The target is ferrous iron transport protein A from a Deltaproteobacteria bacterium.

Target sequence: MPPLSTLPAGESGEIAAINADHHTISRLHSTGFSVQTQVQMIQNTGKGPLIVFVRGTEIALGRREADSIMITGTNSLEEAEK

Starting antibody Fv, numbered sequentially along each chain: VH: QVQLQESGPGLVKPSETLSLTCTVSGGSISSIVYEDGWIRQPPGKGLEWIGSIDYNGNTNYNPSLKSRVTISVDTSKNQFSLKMNSMTAADTAVYYCARTEYDPDLDVSIGAIEPKVYWGQGTLVTVSS VL: QSALTQPPSVSGAPGQRVAISCTGSSAKTASNFFVHWYQQLPRTAPKLLIYGTSKRPSGVPDRFSGSQSGTSASLVITGLQPEDEADYFCQSYDFSSNSWVFGTGTKVTVL

Predicted structure:
């Protein structure tokens, strides 16, 4: 399962797991990141923070935190593309 | 201080194409994360989302309208446009353009970004023979 | 996804509490359901009132609050004021079609 930090802008995925400490998981949950939640990448330049769309809100997300979020159902040319 | 202004015809004949333009002033299309959209409201009725184009050029359309709608951008003029083919009386509505802007705080590792939403004043389009 | 369902109208006296429901989402799970709420004063463009189900933009009074239960949402206005008389719309997102969907709208009348 690839981490959210690798999702290209414009692509979407479903959160499969969050591999972080309890404090970080609690913060992510309160912001709207949970298992089975859809996430869309809005901005990913490869460096610095990301902007993702989750539960109706654009979220500024650090790359370290995005590395802890595992996603499925992403991209391939054969899957539900935008 | 972003301002949006719709322009285009107020009267369209049945079966013809509506063409509207939204001019964005007081902001830069290229400098922040944003999404530009079109929404319509038949007189006395509710809002209907038509479609949008984001700062990367990605478009999304209301599935019930998708076959006859095109949204495009002219960055040299700070404008985005709506074309809607095959107009009927049911398409009579006030048409709004809108922009949602996001300006993230780069010092925050997890944080919701408050959207800044700007609407044009709306333009009535009547479809009549 | 067809329009989300809202009551056509609600009313209350000044100082009272009113609530507006937003139902009928096609979201498969509660975790993929959220709404924005817009206020539309007579003959004006809508204004964002609540985003991400429960968050208030700067300048929106705290007497406006939003919440969610399952795939249904609610907007609550406490301490109802005459200037709150307007139409209110919920808006949600359909991930299967990547499209936004408005609710049917609710007229709030201040008695």
């Amino acid at each position: 399962m690839p981490p959210l930090s690798t999702l290209p802008a414009g692509e979407s995925g479903e959160i499969a797991a969050i591999n972080a400490d309890h404090h970080t998981i609690s913060r992510l949950h309160s912001t709207g990141f949970s298992v089975q939640t859809q996430v869309q990448m809005i901005q990913n330049t490869g460096k610095g923070p990301l902007i993702v769309f989750v539960r109706g809100t654009e979220i500024a997300l650090g790359r370290r935190e995005a590395d802890s979020i595992m996603i499925t159902g992403t991209n391939s040319l054969e899957e539900a593309e935008k | 201080q972003v301002q949006l202004q719709e322009s285009g015809p107020g009267l369209v004949k049945p079966s013809e194409t509506l063409s509207l333009t939204c001019t964005v002033s007081g902001g830069s299309i290229s400098s922040i994360v944003y999404e530009d959209g079109w929404i319509r409201q038949p007189p006395g009725k509710g809002l209907e989302w038509i479609g949008s184009i984001d700062y990367n050029g990605n478009t999304n359309y209301n599935p019930s309208l998708k076959s006859r709608v095109t949204i495009s951008v002219d960055t040299s003029k700070n404008q985005f446009s709506l074309k809607m083919n095959s107009m009927t009386a049911a398409d009579t509505a006030v048409y709004y353009c809108a922009r949602t802007e996001y300006d993230p705080d780069l010092d925050v590792s997890i944080g919701a970004i408050e959207p800044k939403v700007y609407w044009g004043q709306g333009t009535l389009v009547t479809v009549s023979s | 996804q067809s329009a989300l369902t809202q009551p056509p109208s609600v009313s209350g006296a000044p100082g009272q509490r009113v609530a507006i429901s937003c139902t009928g989402s096609s979201a498969k799970t509660a975790s993929n359901f959220f709404v924005h709420w817009y206020q539309q004063l007579p003959r004006t463009a809508p204004k964002l009132l609540i985003y991400g189900t429960s968050k208030r933009p700067s300048g929106v009074p705290d007497r406006f609050s939003g919440s969610q239960s399952g795939t249904s949402a609610s907007l609550v206005i406490t301490g109802l004021q005459p200037e709150d008389e307007a139409d209110y719309f919920c808006q949600s997102y359909d991930f299967s079609s990547n499209s936004w969907v408005f609710g049917t709208g609710t007229k709030v009348t201040v008695l």

All structures and binding effects here are model predictions, and experiments might show something different.

## Light Phe33 to Tyr

Replacing light Phe33 with Tyr is predicted to weaken affinity sharply. The original ring in CDR-L1 only grazes target Arg55, and the variant cannot be placed reliably on the target. So faint a contact doesn't explain why one added hydroxyl costs so much.

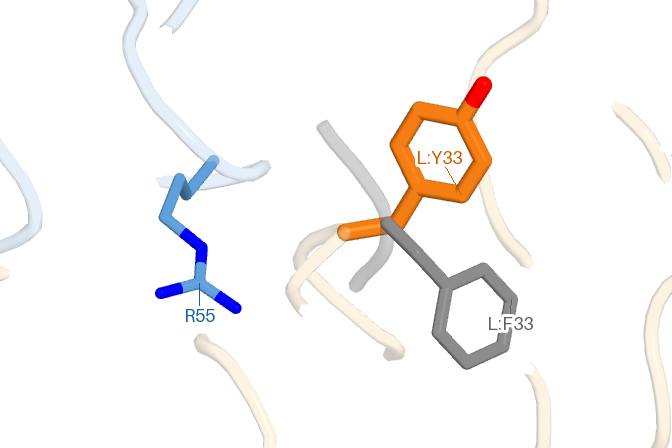
Light Phe33 to Tyr, overlaid on the earlier pose beside target Arg55, with the old side chain gray, the new one orange and the target blue. Here and below, any dashes link polar atoms that lie close in one sampled model; a bond that most other predictions lack is treated as absent in the text.

## Light Phe34 to Leu

The light Phe34 to Leu variant falls far behind the starting design in predicted binding. Phe34 rests against target Phe53, Arg55 and Gly56, while Leu yields no dependable pose. A flat aromatic ring may suit this surface in a way that a branched hydrocarbon does not.

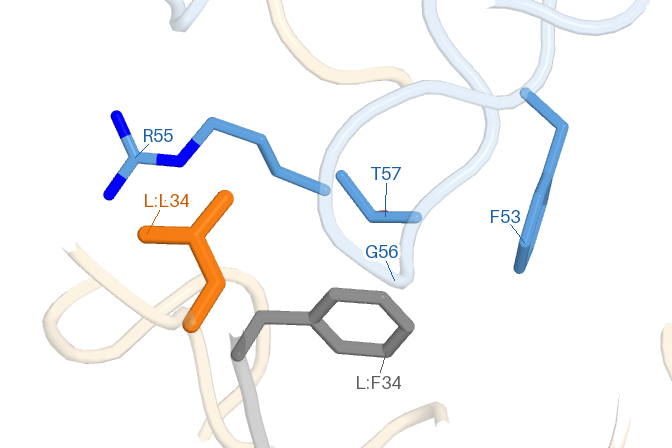
Light Phe34 to Leu, with target Phe53, Arg55, Gly56 and Thr57.

## Light Phe34 to Asp

When introduced into this binder, light Phe34 to Asp impairs predicted binding. An acid could in principle pair with target Arg55, but the pose is again uncertain. The drop is smaller than with Leu, though both results suggest that the ring matters.

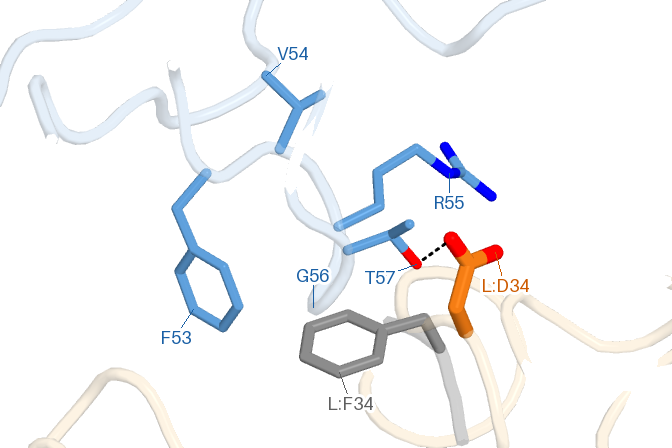
Light Phe34 to Asp, with target residues Phe53 through Thr57.

## Light Phe95 to Val

Modeling suggests that the binder loses affinity with light Phe95 to Val. This CDR-L3 residue lies against target Gln38, and the variant has no well-defined pose. Val may be too short to cover the same surface.

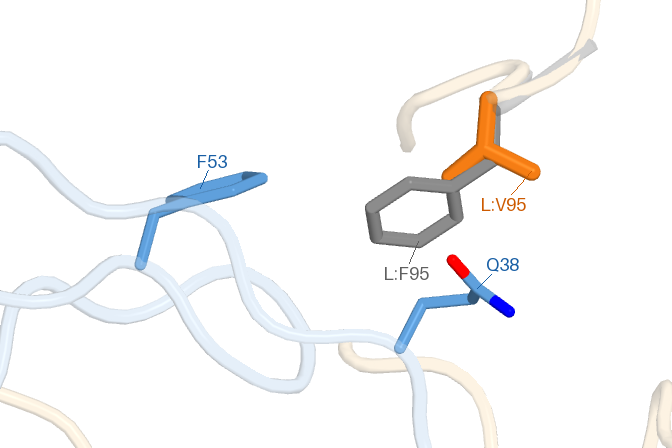
Light Phe95 to Val, overlaid on the earlier pose, with target Gln38 and Phe53.

## Heavy Ala112 to Ile

Scoring heavy Ala112 to Ile suggests much better binding. In CDR-H3, Ala only brushes target Thr57, Glu58 and Ile59, whereas Ile settles against Thr57 and Ile59. The larger nonpolar side chain probably fills spare room along this target strand.

Other contacts rearrange too. Light Phe33 now leans on target Arg55, and light Phe34 forms a backbone hydrogen bond with it, replacing those from light Ala30 and Ser31. Heavy Ile110 loses its hydrogen bond to target Arg27, and heavy Glu35 comes near the like-charged target Glu58. This variant becomes the current lead.

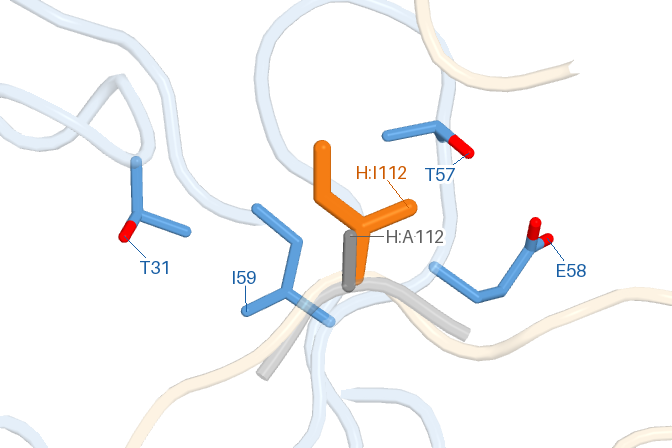
Heavy Ala112 to Ile, with target Thr31, Thr57, Glu58 and Ile59.

## Heavy Gly111 to Ala

Next door, heavy Gly111 to Ala improves predicted affinity. Both residues make the same backbone hydrogen bond with target Ala60, so the methyl group may help by stiffening CDR-H3 in its bound shape. Heavy Glu35 also no longer sits close to target Glu58. The current lead now carries both Ala111 and Ile112.

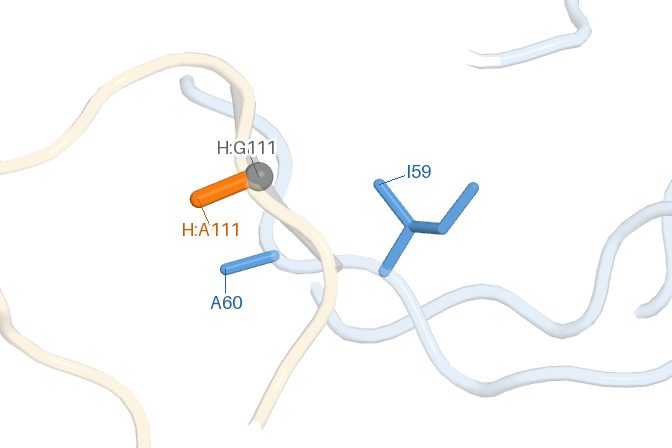
Heavy Gly111 to Ala, with target Ile59 and Ala60.

## Light Phe95 to Leu

The light Phe95 to Leu variant roughly matches the current lead in predicted binding. In that lead, Phe95 lies against target Phe53, Arg55 and Gly56, while Leu touches Gln38 instead. Heavy Pro104 gains contact with target Ala60, and heavy Glu35 approaches target Glu58 again. Leu may have the reach that Val lacked, although Val was tried in an earlier design. Phe stays.

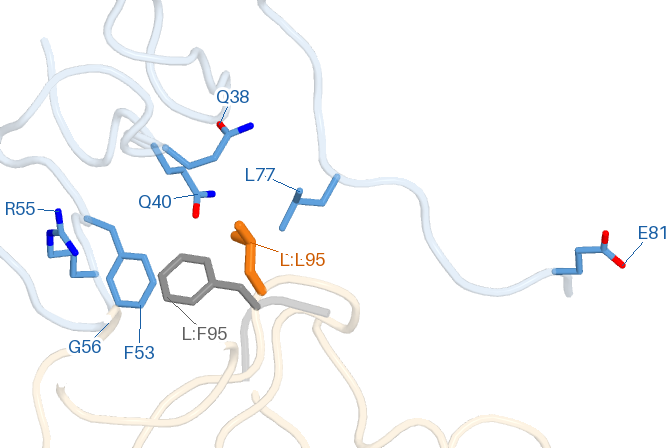
Light Phe95 to Leu, with target residues including Gln38, Phe53, Arg55 and Gly56.

## Heavy Tyr55 to Phe

Introducing heavy Tyr55 to Phe has essentially no effect on predicted binding. In CDR-H2, Tyr donates a hydrogen bond to the backbone of target Ile42. Phe cannot, but it packs against that residue, and heavy Asn58 picks up target Leu77. These contacts may offset the missing hydroxyl. The current lead keeps Tyr.

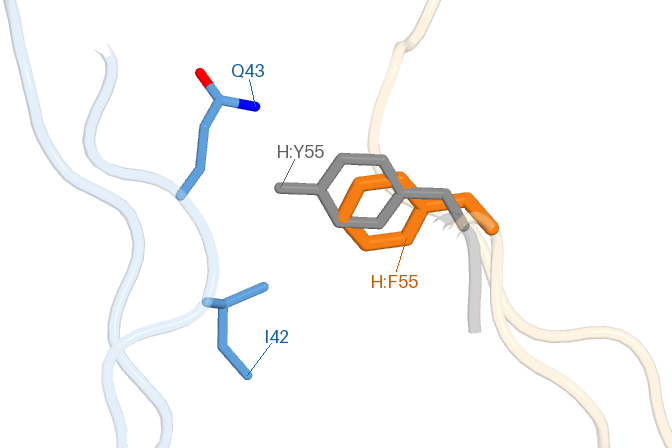
Heavy Tyr55 to Phe, with target Ile42 and Gln43.

## Heavy Ile110 to Phe

Modeling suggests a large loss of affinity with heavy Ile110 to Phe. Ile nestles among the target's helical residues Arg27, Leu28, Thr31 and Glu65. Phe touches all of these plus Leu61, and light Ser31 regains its hydrogen bond to target Arg55. The added contacts don't account for the loss, but the rigid ring may fit this pocket poorly.

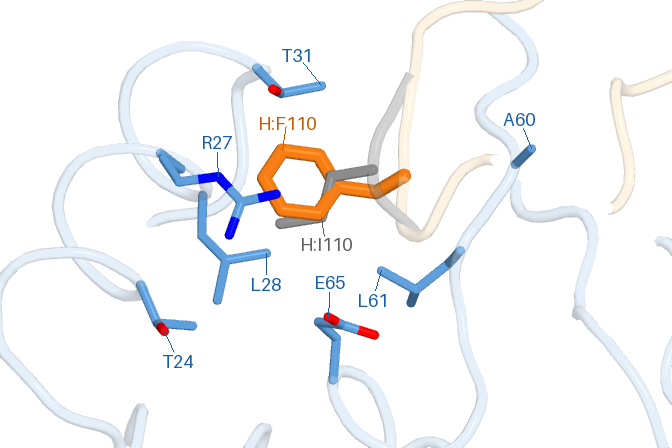
Heavy Ile110 to Phe, with target residues including Arg27, Leu28, Thr31, Leu61 and Glu65.

## Light Ser97 to His

Scoring light Ser97 to His suggests unchanged binding. Neither side chain makes lasting contact with the target from this CDR-L3 position, which probably explains the indifference. Heavy Glu35 moves near target Glu58 with no evident net cost. Ser stays.

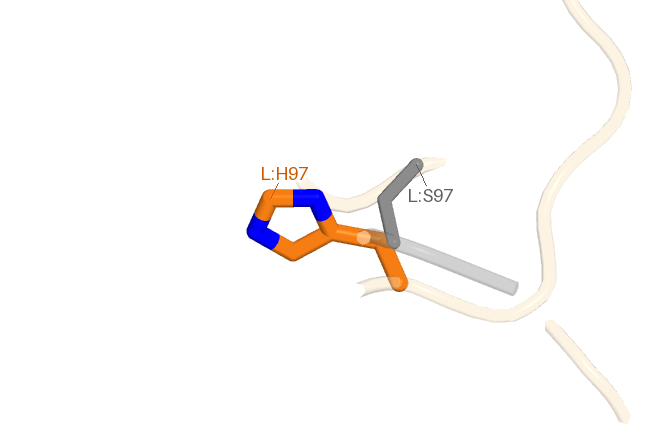
Light Ser97 to His, with no target residue close enough to be drawn.

## Heavy Ile113 to Val

Trimming heavy Ile113 to Val weakens predicted affinity. Val keeps the backbone hydrogen bond with target Glu58 and the packing against Glu58, Ile59 and Ala60, but no longer reaches target Ile51. That lost hydrophobic contact is the likely cost, so Ile stays.

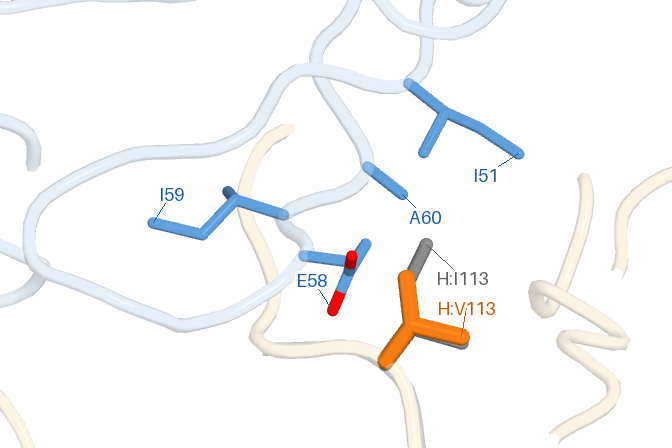
Heavy Ile113 to Val, with target Ile51, Glu58, Ile59 and Ala60.

## Heavy Ser109 to Gly

The heavy Ser109 to Gly variant underperforms the current lead in the predictions. The backbone hydrogen bond with target Gly62 survives, but Ser's hydrogen bond to target Arg27 is gone. Gly may also loosen CDR-H3, compounding the loss of a polar anchor.

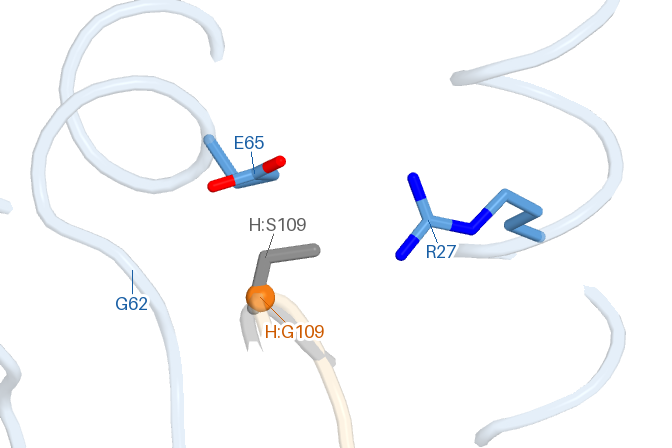
Heavy Ser109 to Gly, with target Arg27, Gly62 and Glu65.

## Heavy Pro104 to Tyr

In this binder, heavy Pro104 to Tyr severely impairs predicted binding. Pro sits against target Ile51. Tyr keeps that contact, adds target Ala60 and hydrogen bonds to target Gln43. Heavy Tyr55, heavy Ile112 and light Ala30 also gain contacts.

However, light Phe34 loses its backbone bond with target Arg55 and its packing on Thr57, and light His36 loses its hydrogen bond to target Gly56. Swapping a rigid proline for a bulky ring may reshape CDR-H3 enough to disturb the light chain's grip.

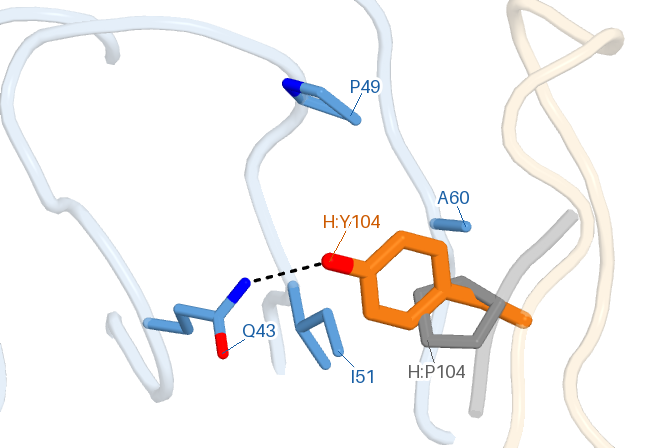
Heavy Pro104 to Tyr, with target Gln43, Pro49, Ile51 and Ala60.

## Heavy Asp54 to Tyr

Modeling suggests that the binder gains affinity with heavy Asp54 to Tyr. Asp makes no stable target contact from this CDR-H2 position. Tyr reaches across to lie against target Ile42 and hydrogen bond to target Glu58, offering a ring to the nonpolar residue and a hydroxyl to the acid. That apparently outweighs heavy Glu35 returning near Glu58. Tyr54 joins Ala111 and Ile112 in the current lead.

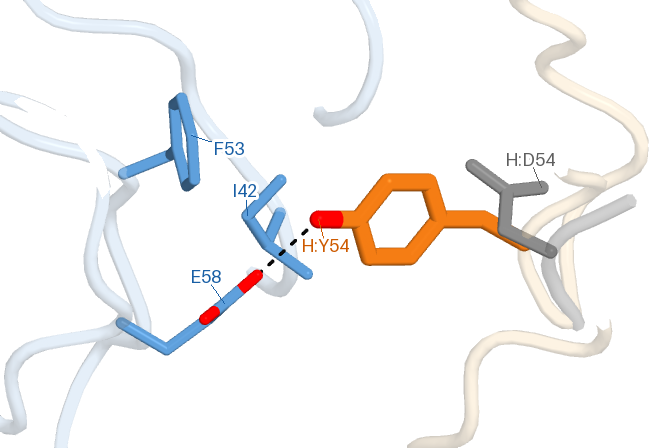
Heavy Asp54 to Tyr, with target Ile42, Phe53 and Glu58.

## Light Phe33 to Trp

Scoring light Phe33 to Trp suggests about the same binding. Phe now packs against target Arg55, while Trp only skims it, so this contact seems to contribute little. Bulk alone is also unlikely to explain the earlier Tyr result, though the surrounding design has since changed. Phe stays.

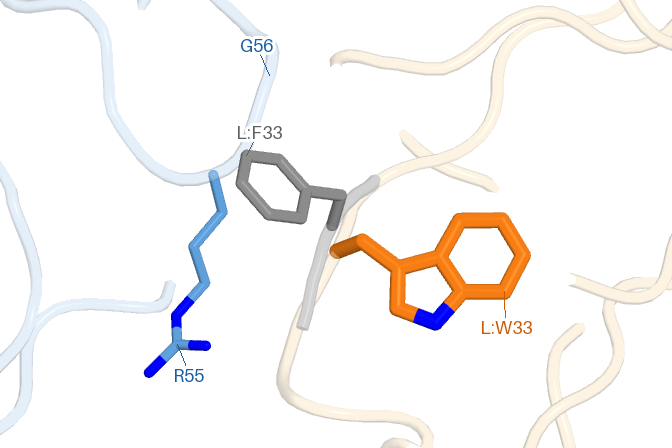
Light Phe33 to Trp, with target Arg55 and Gly56.

## Light His36 to Ser

Replacing light His36 with Ser weakens predicted affinity. His hydrogen bonds to the backbone of target Gly56, while the shorter Ser holds no steady contact. The binder shifts on the target, and heavy Tyr54 loses both target Ile42 and Glu58. This CDR-L1 residue may therefore help position both chains, and it remains His.

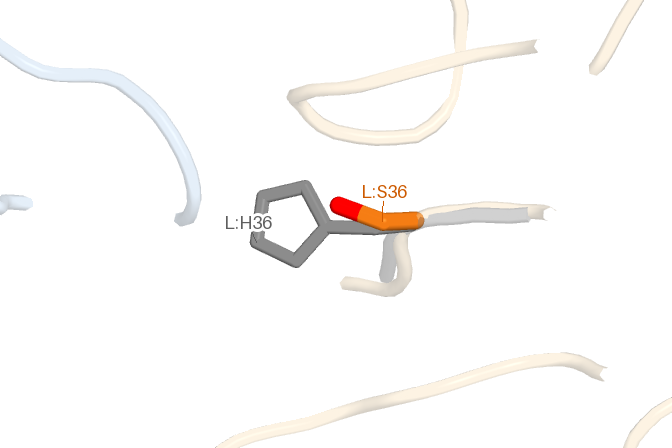
Light His36 to Ser, with the old binder overlaid on the new pose and no target residue close enough to be drawn.

## Heavy Tyr102 to Lys

The heavy Tyr102 to Lys variant falls far short of the current lead in predicted binding. From CDR-H3, Tyr packs against target Glu58 and hydrogen bonds to it. Lys keeps the packing and forms a salt bridge, and light Phe95 gains contact with target Phe53. But heavy Tyr54 loses target Ile42 and Glu58, and heavy Tyr55 stops packing on Ile42. The charge pair seems a poor trade for a ring that may support those CDR-H2 contacts.

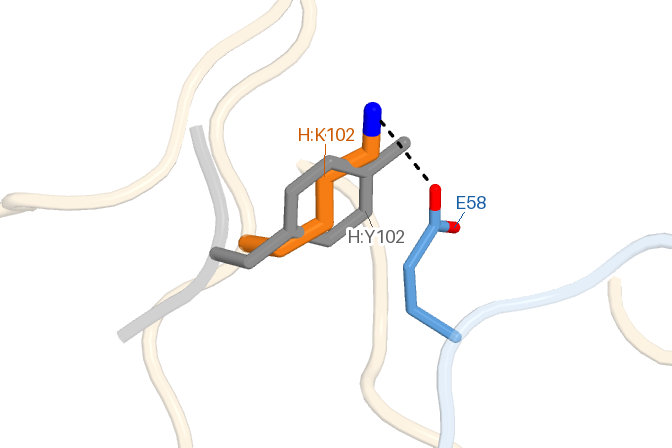
Heavy Tyr102 to Lys, with target Glu58.

## What the predictions favor

The best design carries heavy Asp54 to Tyr, Gly111 to Ala and Ala112 to Ile. It is predicted to bind far better than the starting design, with a confidently modeled interface.

Final sequence: VH: QVQLQESGPGLVKPSETLSLTCTVSGGSISSIVYEDGWIRQPPGKGLEWIGSIYYNGNTNYNPSLKSRVTISVDTSKNQFSLKMNSMTAADTAVYYCARTEYDPDLDVSIAIIEPKVYWGQGTLVTVSS VL: QSALTQPPSVSGAPGQRVAISCTGSSAKTASNFFVHWYQQLPRTAPKLLIYGTSKRPSGVPDRFSGSQSGTSASLVITGLQPEDEADYFCQSYDFSSNSWVFGTGTKVTVL

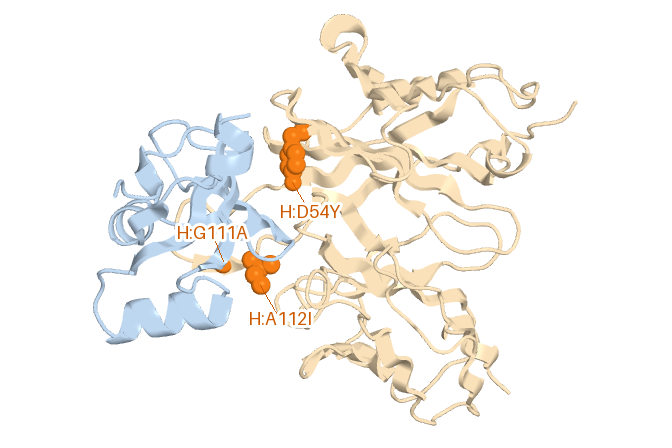
The final complex, with the target pale blue, the binder pale orange and the side chains that differ from the start as orange spheres.

The predictions favor a CDR-H3 that runs along the target from Glu58 to Gly62, held by backbone hydrogen bonds from heavy positions 109, 111 and 113. Its side chains need a close fit: Ile110 in the helical pocket, Ile112 against target Thr57 and Ile59, and Ile113 reaching target Ile51. Ser109 supplies a hydrogen bond to target Arg27, while Pro104 and Ala111 probably steady the loop.

Target Glu58 is best served by tyrosines at heavy 54 and 102, and target Ile42 by rings at heavy 54 and 55. On the light chain, the models favor aromatic Phe34 beside target Arg55 and His36 bonding to target Gly56. Light 95 accepts Phe or Leu, light 33 Phe or Trp, and light 97 Ser or His.

The replacements to avoid are those that shorten these contact residues, put bulky rings at heavy 104 or 110, add a hydroxyl to light Phe33, or trade the rings at light 34 and heavy 102 for a charge. An extra local contact is no guarantee of better predicted binding, especially when contacts elsewhere are lost.